A binder for this site has to solve two chemical problems at once: cover the aromatic and aliphatic side chains spread across several helices, and accommodate the charged and polar groups among them, which are costly to bury without a partner. The target is a YlbF family regulator, or possibly one domain of it, from an unclassified Spirochaetota bacterium. All structures and outcomes here come from computed models of the complex, not from measurement.

Target sequence: MEEILKRANELGLLLKKTKAFSEFESISKEVESDPDASALLKKYNEIAETIQRKYELNSPIESYEKEMFRSLTEVVVSNELLRKYIKARDQYMELLLKIYEEIKDIT

Starting 68-residue minibinder: EERRRTSRLFRGLQNLANQALALAYVNGEDSIEEIKRTFRALFLIYALVFGPEEREEALRFYRRLARN

Modelled complex:
């Protein structure tokens, strides 16, 4: 059991050295340092969380919330720095999914 | 700084989940359960590989995605 946990920790350390994780960390720092990008991303994350929580509670989403989410989506994808952020985040997610599929596949 | 890197990794994944679910819900897509399943898997892998202080936060979000 202790050996399995040691291997999991080593995997985590290796993951942090990958291009996918390093690039996402680097671009995240750039976003945090850019006042316009960080403010846009914060607003986008807030409206997305609001909508998701309303879905969980079976509460109706108001028309202005849908409109705001769609509008912010367009603004976010038009921002060059946030496009790089989203791309790096997707690649980081894809690496995690590959690890999950390897563990799940007992062939 | 390692703690800040870990927080960025976790919050990035959390925000991606919220954005994907919000988009699917706003567009009336059938994919909500598949999205939840995908992110539950991602947060389990996250909790496995990134250590105890992030594990509880990841498991709380996992359990939230497992509801309805």

The binder has three helices, and the first two supply most of the contacts. Mutations always refer to the binder, and each round starts from the best design so far, initially the starting sequence.

Round 1 makes L16F, L23I, E33F and F50W, and predicted binding is weaker. W50 adds target G12 and L15 to the partners of F50, while F16 and I23 keep their old neighbors and F33 finds none. Binder R5 loses its hydrogen bond to the backbone of target K16, so the added bulk may disturb more than it fills.

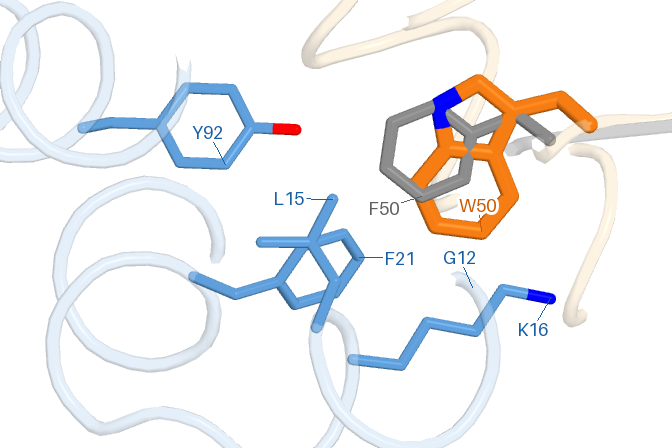
F50W beside target G12, L15, K16 and F21, with the old side chain gray, the new one orange and target residues blue. The close-ups each come from a single predicted structure, whose polar contacts are dashed; the discussion ignores those that don't recur across predictions.

Round 2, with E2D, G12W, L42I and Y46I, ranks worse. W12 packs against target F24, R89, Y92 and M93, where glycine made little contact, but the shorter D2 loses the salt bridge to target K16. I42 keeps leucine's partners and I46 reaches target L96. More contact need not mean a better fit.

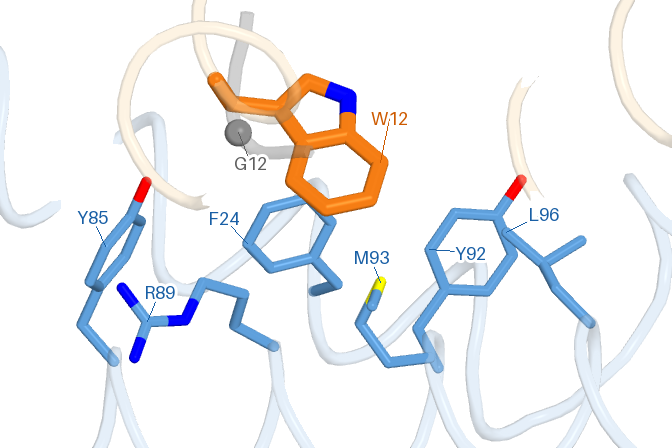
G12W among target F24, R89, Y92 and M93.

In round 3, L16A and P52G together are predicted to be beneficial. Alanine still packs on target R89 and M93, while position 52, in a loop, makes no steady contact before or after. Binder F39 gains target M93 and binder I45 gains target L96. A smaller residue at 16 may let the helices settle closer, though the loop change could also contribute. Both mutations are carried forward.

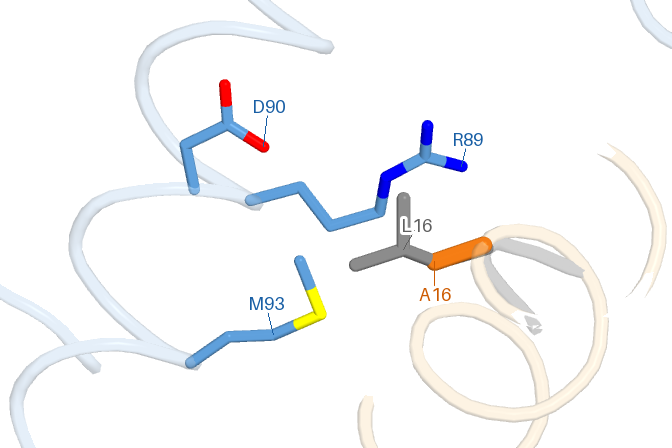
L16A next to target R89 and M93.

Round 4 introduces N15Q, Y25R, I32V and R40A, and the modelled interaction gets stronger. The longer Q15 adds a hydrogen bond to target N45. R25 gives up packing on target I51 and Q52 but stays against Y55, adding a hydrogen bond involving the backbone. V32 loses target Y55, and position 40 remains off the interface. The new hydrogen bonds may help, although no mutation is isolated. All four join the best design so far.

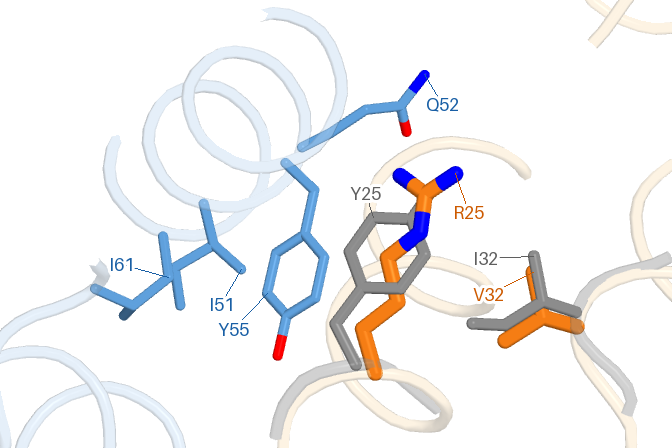
Y25R and I32V near target I51, Q52 and Y55.

With L9M and V26I, round 5 is predicted to bind more weakly. M9 stays on the target's aromatic cluster of F21, F24 and Y92, but trades K16 for E25. I26 keeps the backbone hydrogen bond with target R70 while losing its packing there. Even conservative swaps may upset a close fit.

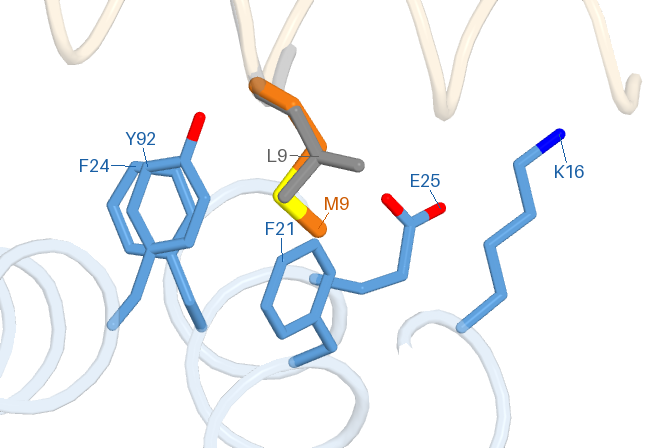
L9M against target F21, F24, E25 and Y92.

Round 6 pairs L9M with G12R and ranks far worse. R12 forms a hydrogen bond to target S28 and a salt bridge to E32, but binder R8 loses its bridge to target E25, and M9 loses target Y92 altogether. The new arginine appears to compete with existing interactions.

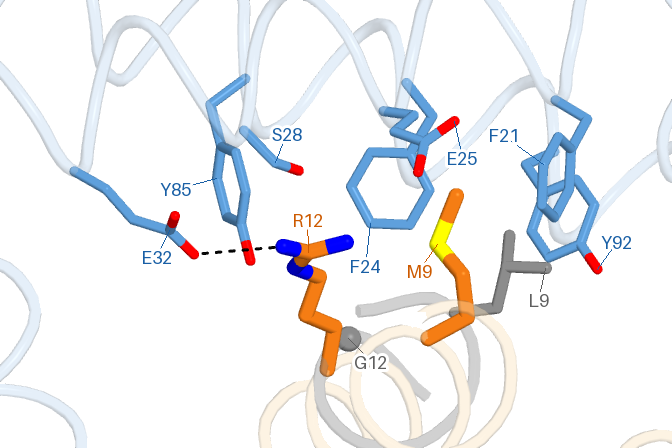
L9M and G12R near target F24, S28, E32 and Y92.

The mutations of round 7, Q15M and L42M, are predicted to be neutral and are not kept. M15 trades the hydrogen bond to target N45 for added packing on L41, suggesting that this bond is replaceable. M42 preserves the hydrophobic contacts with target M93, L96 and L97.

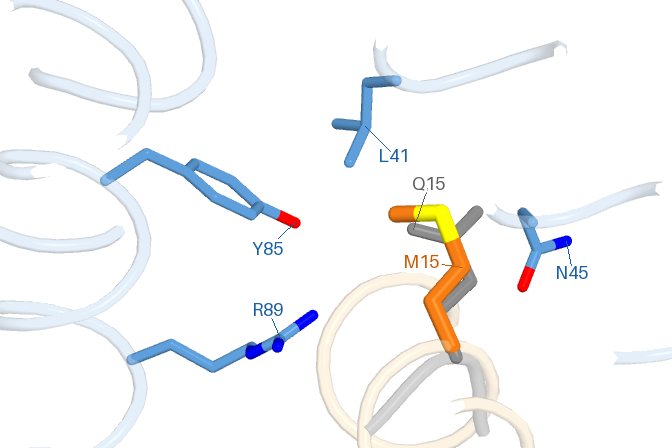
Q15M beside target L41 and N45.

Round 8 combines L13K, N18F, Q19E and A22T, and predicted binding is much weaker. E19 replaces hydrogen bonds to target N45 and R89 with a salt bridge to R89. K13 brings a charge against target Y92, M93 and L96, and T22 puts a hydroxyl among A48, I51 and F69, bonding to the A48 backbone. F18 adds packing on target A48, E49 and Q52. Burying the new polar groups may cost more than these contacts repay.

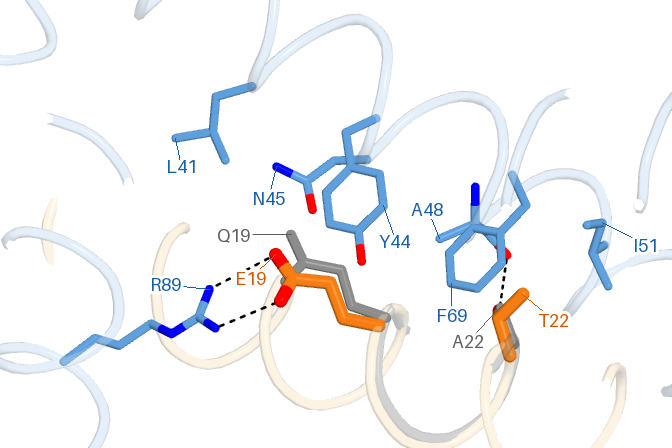
Q19E and A22T near target N45, A48, F69 and R89.

Round 9 tries N18Q, F39Y, L42A and V49K, which together are predicted to be strongly deleterious. K49 hydrogen-bonds to target Y92 but loses L11, placing a charge where valine suited a nonpolar patch. A42 no longer reaches target L97, while Q18 and Y39 change little. Poorer hydrophobic packing is a plausible cause.

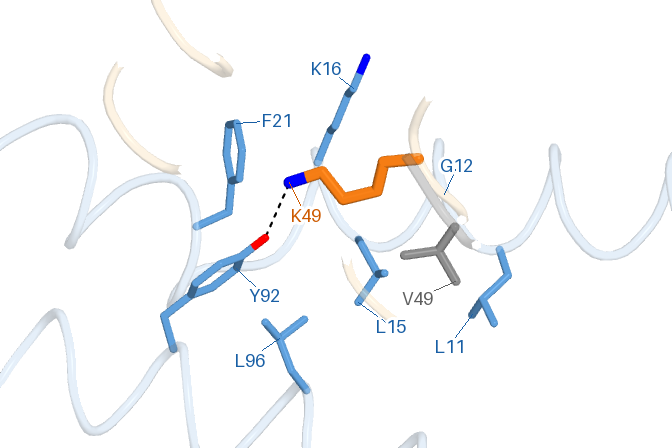
V49K among target L11, G12, L15 and Y92.

After Q19E, L44V, L48T and R55Q in round 10, the modelled interaction gets weaker. E19 again gains the salt bridge to target R89 and loses N45, perhaps because a carboxylate, unlike an amide, cannot donate a hydrogen bond. T48 retreats from target A8, and neither V44 nor Q55 makes steady contact.

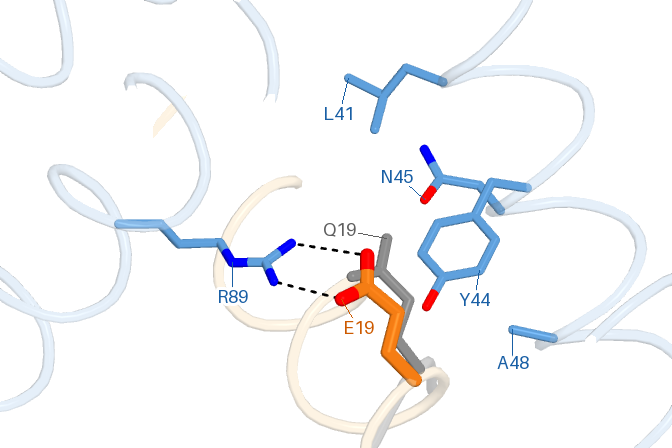
Q19E near target Y44, N45 and R89.

Round 11 brings Q19Y, R25Y, F39V and L48S, and the design is predicted to bind much more weakly. Y19 packs broadly but forfeits the hydrogen bonds to target N45 and R89. Y25 likewise exchanges its hydrogen bond for packing. V39 loses target M93, S48 only grazes A8, and binder I45 and Y46 lose target L96, suggesting that the second helix loosens.

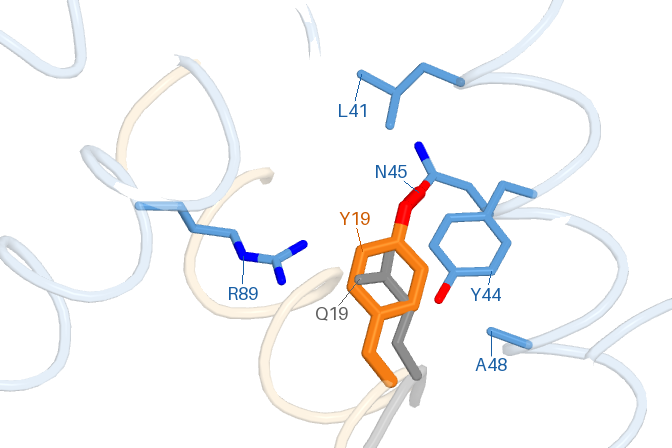
Q19Y among target Y44, N45, A48 and R89.

Round 12 consists of L9A, R11K, L42D and F50L, and it ranks far worse. A9 loses target K16 and Y92, K11 drops the salt bridge to target E32, and L50 makes none of phenylalanine's contacts. D42 sets a charge on a hydrophobic surface and retains only target L96. Any of these losses could matter.

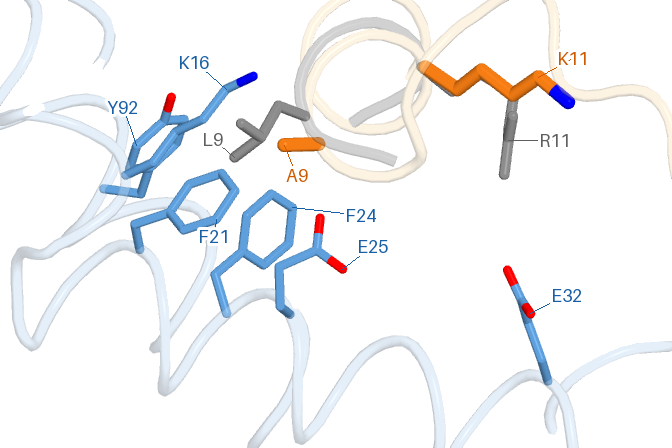
L9A and R11K near target F21, F24, E32 and Y92.

In round 13, R25F, N27M, L44M and L48Y give weaker predicted binding. F25 packs on target I51 and Y55 without the hydrogen bond, and binder V26 loses its own to target R70. M27 makes no steady contact, M44 gains target Y100, and Y48 only brushes A8. The lost polar contacts may outweigh the added packing.

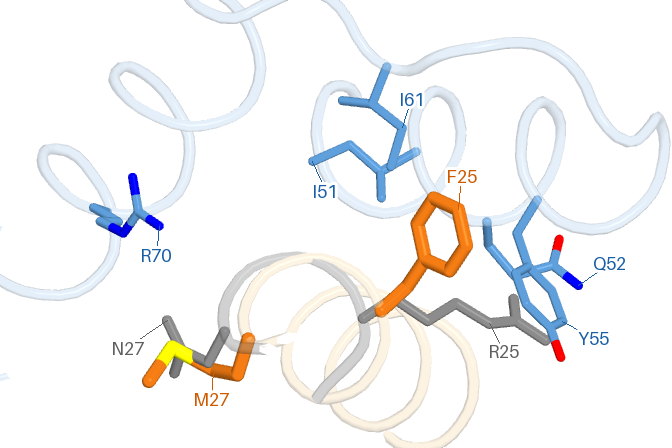
R25F and N27M near target I51, Y55 and R70.

Round 14 makes A17D, R25K, V26E and F39W, and ranks far worse. The complex cannot be modelled with confidence, so the new contacts are unknown. One suspect is E26, which puts a charge where valine nestled against target I51 and F69.

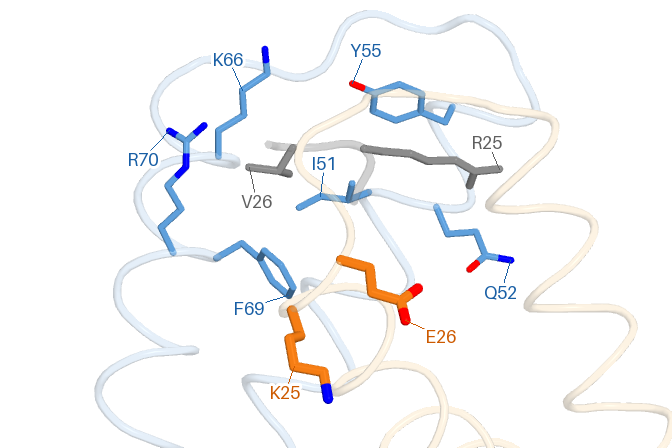
V26E and R25K, laid onto the earlier design's pose, near target I51, Y55, F69 and R70.

G12R and A41G, in round 15, are predicted to be deleterious. As in round 6, R12 pairs with target E32 while binder R8 loses target E25. G41 gives up most of alanine's contact with target Y100 and may also destabilize its helix.

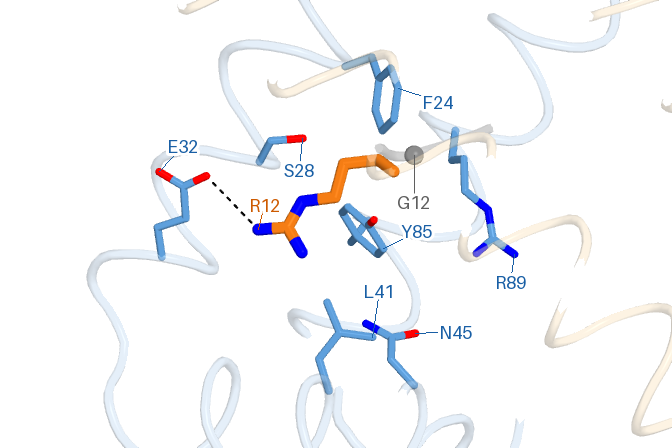
G12R near target F24, E32 and Y85.

With F10V, R11K, N18Q and R55M in round 16, the modelled interaction gets much weaker. Q18 gains a hydrogen bond to target Q52, but K11 again loses the bridge to target E32. V10 drops a marginal contact with target Y92, and M55 stays off the interface. These changes do not readily explain so large a decline; F10 might support the binder's own fold.

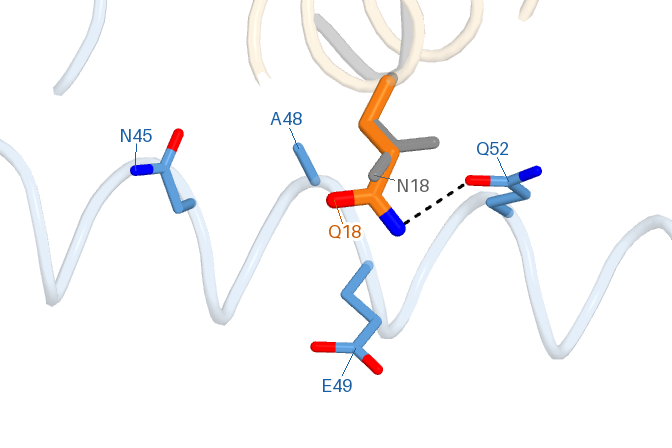
N18Q beside target E49 and Q52.

Round 17 combines L21F with Y46R, and predicted binding falls sharply. F21 packs on target Q52 as leucine did. R46 loses target L96, and binder L9 loses its backbone hydrogen bond with target Y92. A charge at 46 may suit this hydrophobic region poorly.

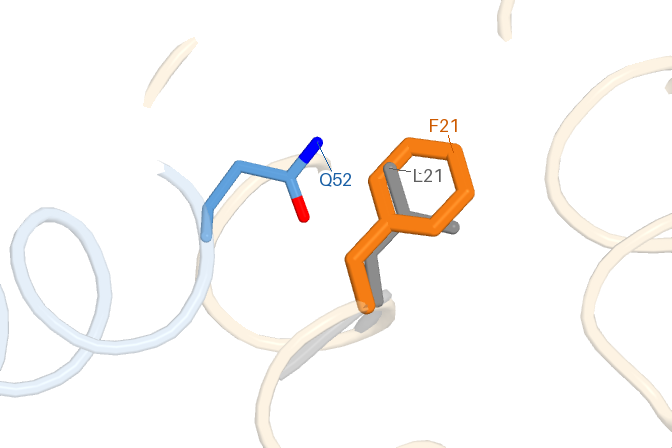
L21F beside target Q52.

Round 18, with L23N and R25M, ranks about the same, and neither mutation is kept. N23 still packs on target F69. M25 loses the hydrogen bond with target Y55 but adds I51 and Q52, so packing may compensate here.

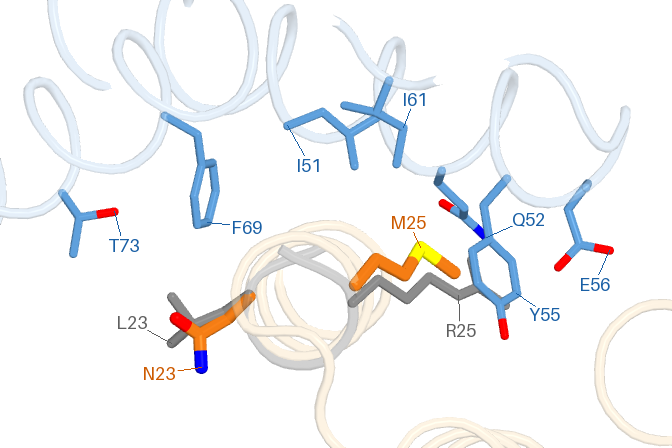
R25M and L23N near target I51, Q52, Y55 and F69.

For L21E and L48M in round 19, predicted binding is essentially unchanged, and the best design so far stands. E21 gains a hydrogen bond to target Q52 but lies near the like charge of E56, effects that may cancel. M48 only skims target A8 and I103.

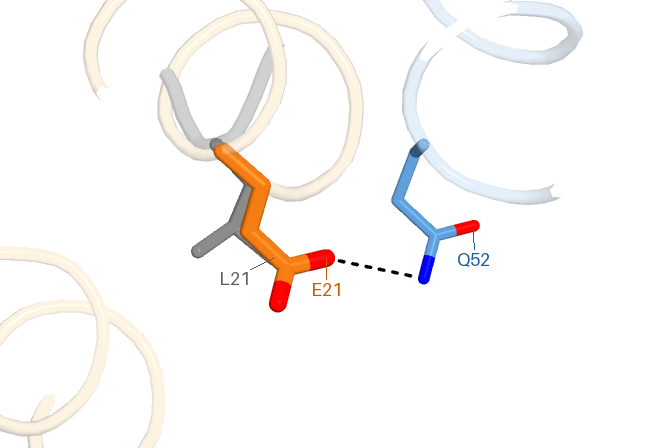
L21E beside target Q52.

The best design overall comes from round 4 and carries N15Q, L16A, Y25R, I32V, R40A and P52G. It ranks better than the start, with a confidently predicted interface.

Its sequence: EERRRTSRLFRGLQQAANQALALARVNGEDSVEEIKRTFAALFLIYALVFGGEEREEALRFYRRLARN

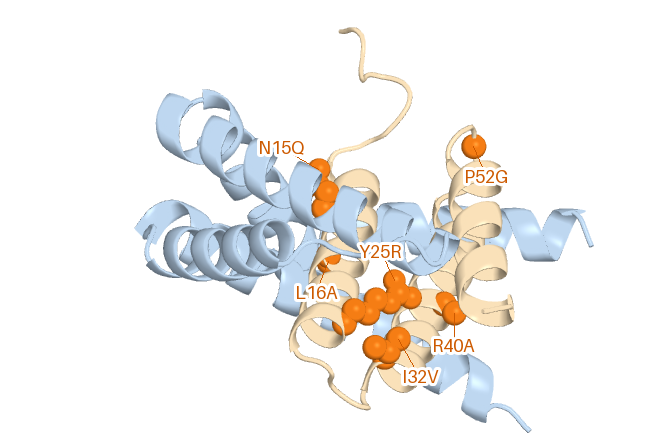
The final complex, with the target pale blue, the binder pale orange and side chains that differ from the start as orange spheres.

Because mutations came in groups, preferences at single positions remain inferences. The predictions favor well-fitted nonpolar side chains along the first helix: L9 on target F21, F24 and Y92, L13 and a small A16 by target M93, and A22 and V26 against target I51 and F69. On the second helix they favor leucine or methionine at 42, with I45 and Y46, covering the target surface from M93 to Y100, and V49 and F50 around target G12 and L15.

For polar contacts, the models favor Q19 bonding to target N45 and R89, and arginines at 8 and 11 facing target E25 and E32. Binder positions 15, 21, 23 and 25 appear more forgiving, with either glutamine or methionine suiting 15 and arginine or methionine suiting 25. The predictions argue against bulky replacements for binder G12, against shrinking the hydrophobic anchors, and against charges at binder positions 13, 19, 26, 42, 46 and 49, even where these offer a new salt bridge or hydrogen bond.